# Varying a minibinder against adenylylsulfate kinase

A tryptophan, the largest of the amino acids, sits in a loop of bacterial adenylylsulfate kinase. It shares our target site with several phenylalanines and a mix of acidic and basic side chains.

The target sequence: MKIILIMGLPGSGKTTLANEIAPLLNAKRLNADEVRKEANDWDFSKEGRTRQASRMADFAKKLKDDGNYVVADFVCPTPEARNLFPADYIVWVNTIKEGRFDDTNKMFVKPEKFDCQVTTQDAKHWAPIIIKEIK

The starting minibinder, 74 residues long: DDADIPPMTDDEFIAFSRRIYDEEAKESASPEESVHRLFRRLMEEAERNPRLRNFLRDYDFDFLFRRLEVILGV

A model of the two together, with the target as the first chain:
């Protein structure tokens, strides 16, 4: 069983890709905003983001240890938060270079390590490719 | 909950977020608390507003906070 992290800027199609992949693996979905809602933790300071990253990591490990594939789609804005998340496979959704650029791009630190770079908003094309590498 | 429903535009989202922020500020001890209450309300409102839900679909709140922080001047 593996933990798959799907990361990318807002508008990149990361959630659409996650929704295409998860059923193919019969995976549990892990969504960062739902985790904040369940924890009722709306602290977006550095300390709050660290707590959120730790919660995401703990949930992912537990789901994997319970015998599940896990698909998580979120932005890990810092290398420290990214290092806390126990991803077995990292997908970088890098599609925005196609003429649209989010004003908040400076907040996003591109991953130094990734296993797949998705360059088009075509989840049905990419999902089988990613599944073949994971299984 | 229809994926075919067009999301809020950026301008609609900004106006919506400003209105909610101002409402929460009346009962908040600080601008930081007002922002925290805003995001809680955005999540709650998205449960019943598909235009808001579709706008938020591909966002991460940690990322959206930085944009709203600038827009709202907090």

Every structure and binding effect here, however plausible, is computed rather than measured. Each candidate is built from and compared with the best design so far, called the reference. Residues belong to the binder unless marked as the target's.

## F39D and D62N

Briefly: F39D with D62N, and binding?

Result: The pair impairs predicted binding. In the reference, F39 rests against target W42 and F44, while D62 forms a salt bridge with target R36. The candidate cannot be placed reliably. Losing either the ring or the bridge could be responsible.

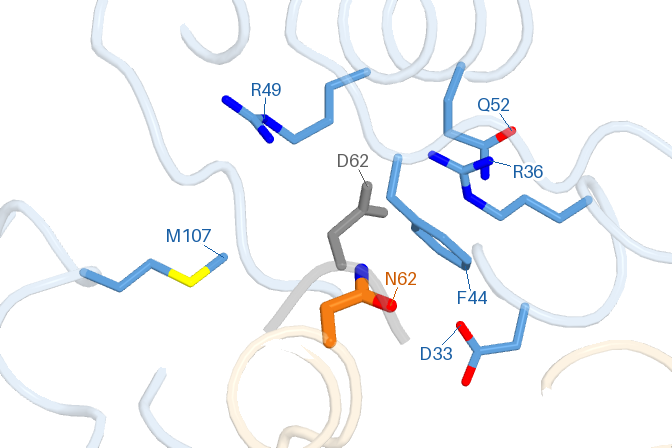
D62N overlaid on the reference pose near target R36, F44 and R49, with the old side chain gray, the new one orange and target residues blue. The close-ups each come from a single predicted structure, whose polar contacts are dashed; the text counts only contacts that most of the models share.

## F61H

What consequence does F61H have for binding?

Result: Predicted binding becomes weaker. F61, in helix 4, nestles against target D33, W42 and F44. Histidine yields no dependable pose, suggesting that a smaller, more polar ring suits this spot poorly.

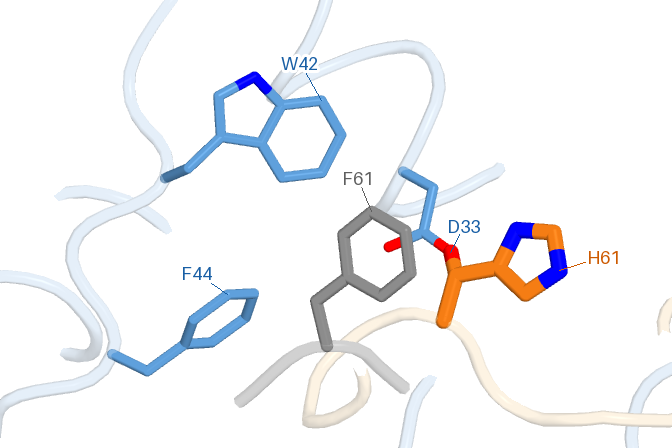
F61H beside target D33, W42 and F44.

## D62T

Does D62T leave binding intact?

Result: Yes, predicted binding is essentially untouched. Threonine trades the salt bridge to target R36 for a hydrogen bond and loses touch with target F44. A neutral polar partner for the arginine apparently suffices, though the reference keeps D62.

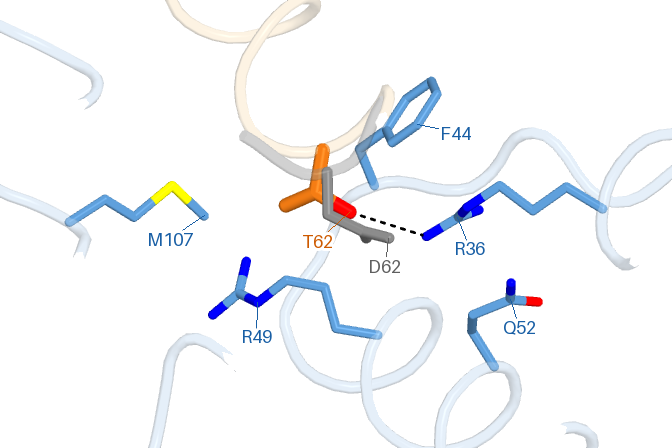
D62T with target R36, F44 and R49.

## F61R

Briefly: F61R and binding?

Result: It impairs modelled binding, and no reliable pose emerges. Arginine could in principle pair with target D33, but its charged, flexible chain probably cannot replace a ring against the target's aromatic residues.

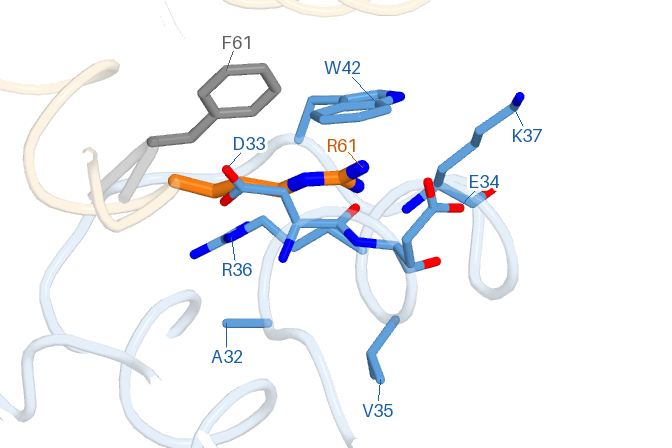
F61R overlaid on the reference pose near target D33, R36, K37 and W42.

## I14R and F65Y

What do I14R and F65Y together do to binding?

Result: Predicted binding becomes stronger, and both enter the reference. Y65 leans on target F44 as phenylalanine did, while position 14, in helix 1, makes no lasting contact before or after. Elsewhere, R67 gains a salt bridge to target D103 and E47 loses one to target K37. The replaced residues' own contacts do not explain the gain.

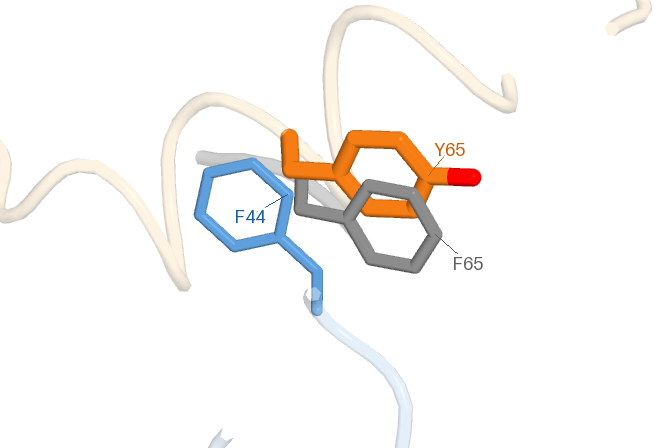
F65Y next to target F44.

## H36T and D58L

Do H36T and D58L leave binding intact?

Result: Yes, computed binding is about the same, and neither is kept. T36 preserves histidine's contact with target W42. In the loop, L58 only grazes the target, giving up a backbone hydrogen bond to target K14. New contacts, from R40 to target W42 and F63 to target L9, may compensate.

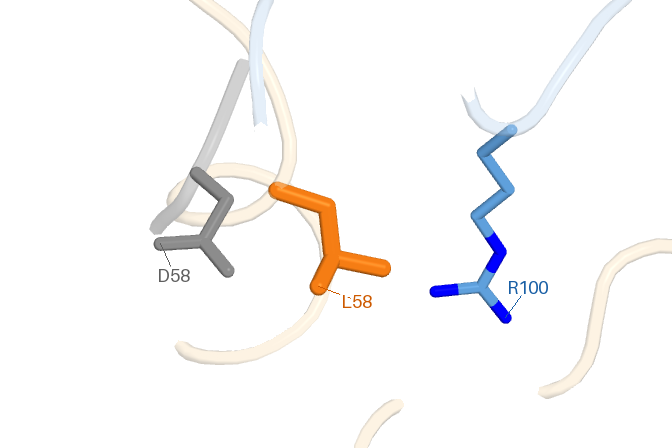
D58L near target R100, with the old binder overlaid on the new pose.

## M43E and Y65F

In short: M43E with Y65F, and binding?

Result: The pair greatly impairs predicted binding, leaving the pose uncertain. M43, in helix 2, has no steady target contact in the reference, and Y65 touches target F44. Since Y65F merely restores the starting residue, the new charge at 43 is the likelier cause, but it is not tested alone.

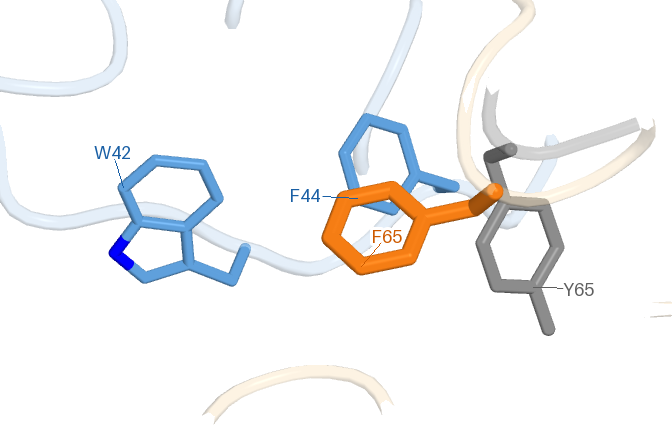
Y65F overlaid on the reference pose beside target W42 and F44.

## F61V

How does F61V affect binding?

Result: Binding is predicted to weaken. Valine keeps the backbone hydrogen bond to target D33 and still meets target W42 and F44, but no longer reaches the target's R36 and K37. Size seems to matter here as well as hydrophobicity.

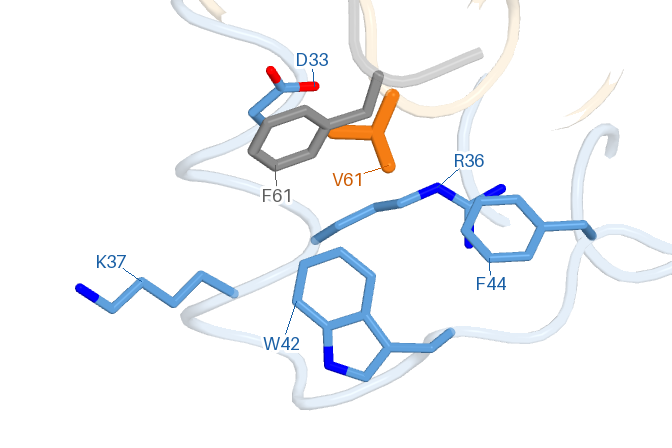
F61V among target D33, R36, K37, W42 and F44.

## R40F

Does R40F leave binding intact?

Result: Yes, and it greatly improves predicted binding, so F40 joins the reference. Arginine at this helix 2 position only brushes target W42, whereas phenylalanine settles against it, plausibly shielding the broad indole ring from water. Farther away, R14 gains a salt bridge to target D103.

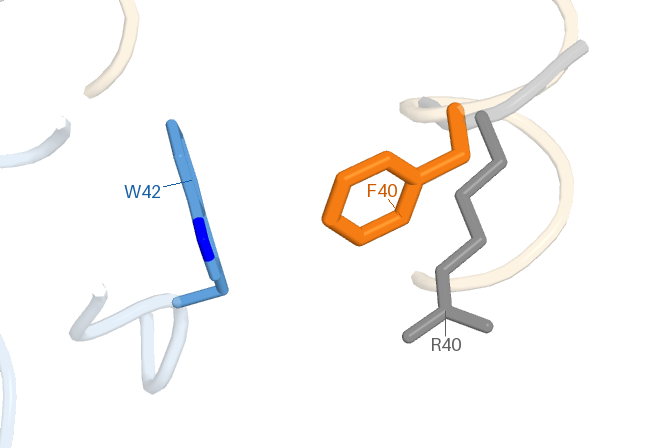
R40F beside target W42, with the old binder overlaid on the new pose.

## R14Y and F40W

Briefly: R14Y with F40W, and binding?

Result: No appreciable effect is predicted, and the reference stands. W40 still lies against target W42, although F39 loses that contact, and Y14 gives up the salt bridge to target D103. Unless opposing effects cancel, position 40 accepts a larger ring and that bridge is dispensable.

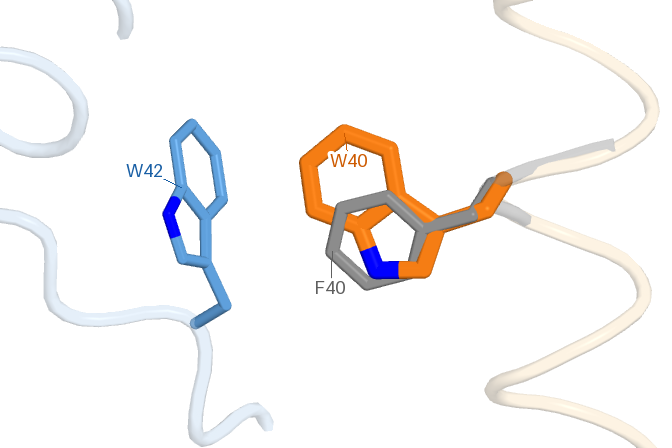
F40W next to target W42.

## F40Y and F63G

What consequence do F40Y and F63G have for binding?

Result: Modelled binding becomes far weaker, with no trustworthy pose. In the reference, F40 meets target W42, and F63 in helix 4 fills a largely nonpolar patch including target L9, P10, V75 and M107. Glycine removes that side chain and can destabilize a helix, making it the main suspect, though tyrosine's added hydroxyl may contribute.

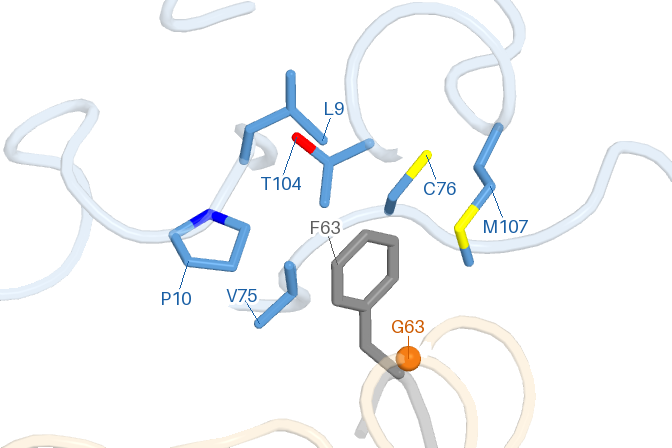
F63G overlaid on the reference pose among target L9, P10, V75 and M107.

## Y59F and D62N

Is binding intact after Y59F and D62N?

Result: No, predicted binding is severely impaired, and the binder's placement is unclear. Loop residue Y59, which touches target P10, loses its hydroxyl, and D62 loses the charge that pairs with target R36. Because neutral threonine is tolerated at 62 in the starting design, charge loss alone is an incomplete explanation.

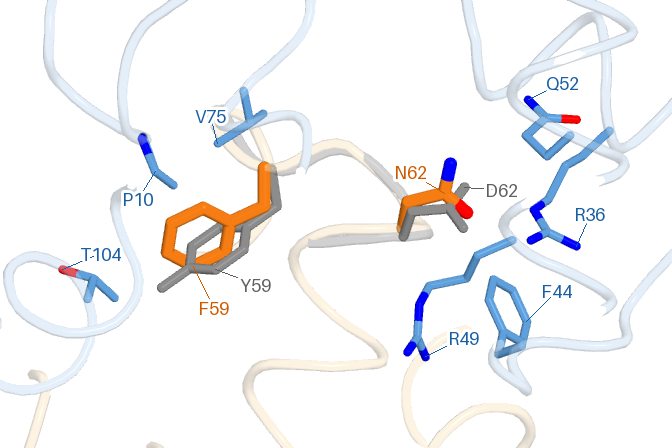
Y59F and D62N overlaid on the reference pose near target P10, R36 and F44.

## D10S and F61A

In short: D10S with F61A, and binding?

Result: The pair sharply impairs computed binding. A61 keeps the backbone hydrogen bond to target D33, but of its packing partners only target F44 remains. S10 removes a like charge near target D103 while loosening contact with target F101. The other replacements at 61 point to the missing ring as the probable cause.

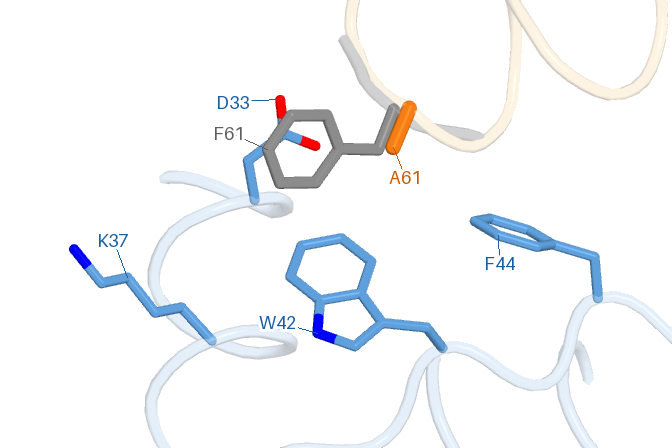
F61A with target D33, K37, W42 and F44.

## F61Q

What does F61Q do to binding?

Result: Predicted binding becomes far weaker, and no convincing pose is found. Glutamine has length, but presumably lacks the flat, nonpolar face that phenylalanine offers target W42 and F44.

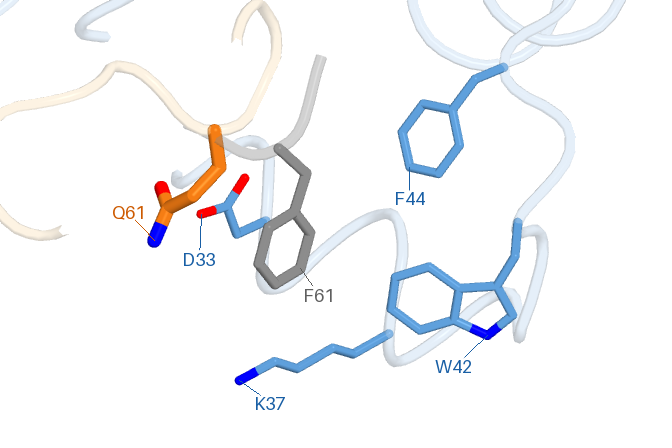
F61Q overlaid on the reference pose near target D33, K37, W42 and F44.

## D1N and R66M

Do D1N and R66M leave binding intact?

Result: Yes, and predicted binding improves, so both are carried forward. In helix 4, R66 lies against target R49, whereas M66 meets target M107. Exchanging neighboring positive charges for a nonpolar contact could explain the gain. Position 1 has no lasting target contact either way, but D1N cannot be ruled out.

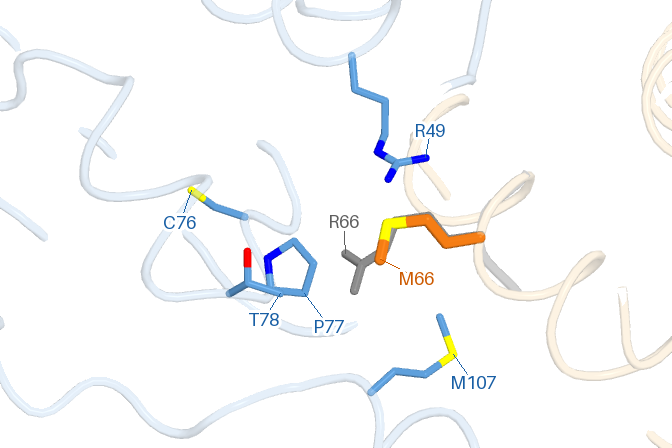
R66M with target R49, P77 and M107.

## D60E and D62L

Briefly: D60E with D62L, and binding?

Result: The pair impairs predicted binding. E60 retains the loop's hydrogen bond to the backbone of target V75. L62 touches target F44, R49 and P77 but cannot bridge to target R36, and D58 loses its hydrogen bonds to target G11 and K14. The added packing apparently fails to repay these polar losses.

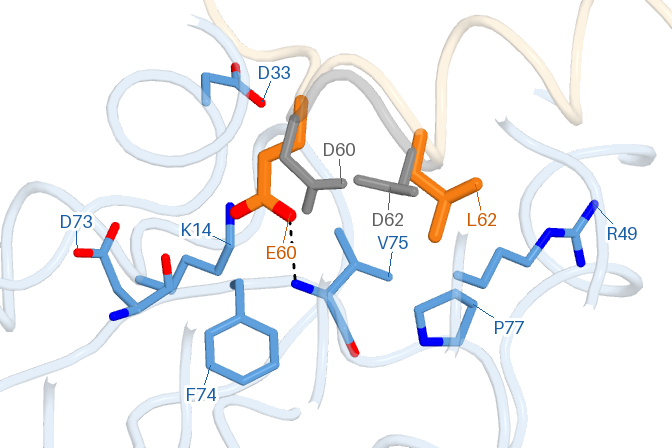
D60E and D62L near target R49, F74, V75 and P77.

## D11S and V70E

What consequence do D11S and V70E have for binding?

Result: Essentially none is predicted, and neither is kept. Position 11 makes no steady contact in either form. E70 touches target M107 as valine does, perhaps through the nonpolar stem of its side chain.

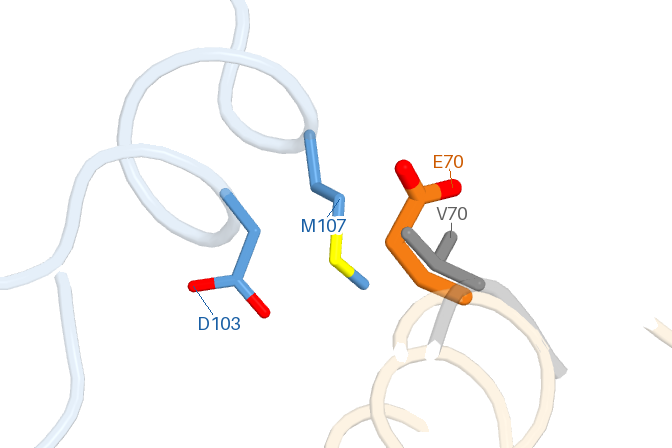
V70E beside target D103 and M107.

## The design with D1N, I14R, R40F, F65Y and R66M

The best design overall carries these five replacements and is predicted to bind far better than the start.

Its sequence: NDADIPPMTDDEFRAFSRRIYDEEAKESASPEESVHRLFFRLMEEAERNPRLRNFLRDYDFDFLYMRLEVILGV

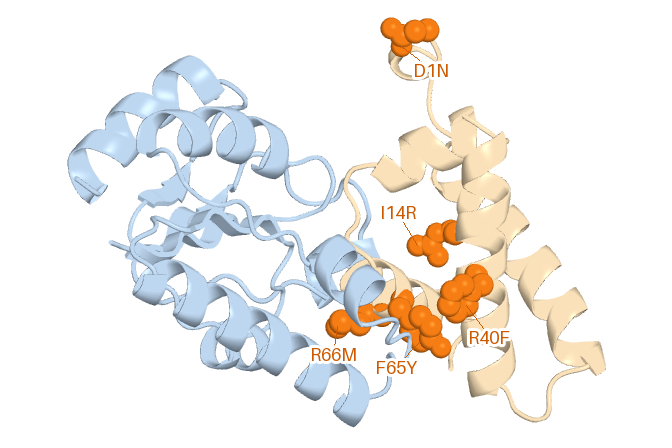
The whole final complex, with the target pale blue, the binder pale orange and side chains that differ from the start as orange spheres.

## What this target wants

The predictions favor aromatic rings around target W42 and F44. Phenylalanine at binder position 61 outperforms every alternative tried, and phenylalanine at 40 gives the only gain traceable to a single replacement, with tryptophan apparently acceptable there too. F39 and Y65 complete this cluster. The patch around target V75 and M107 appears to favor nonpolar side chains such as F63 and M66, although that evidence comes from paired replacements.

Polar contacts support the packing. Loop residues D58 and D60 hydrogen bond to the target's backbone, R14 and R67 pair with target D103, and position 62 does well with aspartate or threonine facing target R36. Positions 11, 14, 36, 58 and 70 seem forgiving in the pairs tried.

The predictions argue most directly against small, polar or charged residues at 61. With less certainty, they also disfavor glycine at 63, acidic residues at 39 or 43, and asparagine or leucine at 62.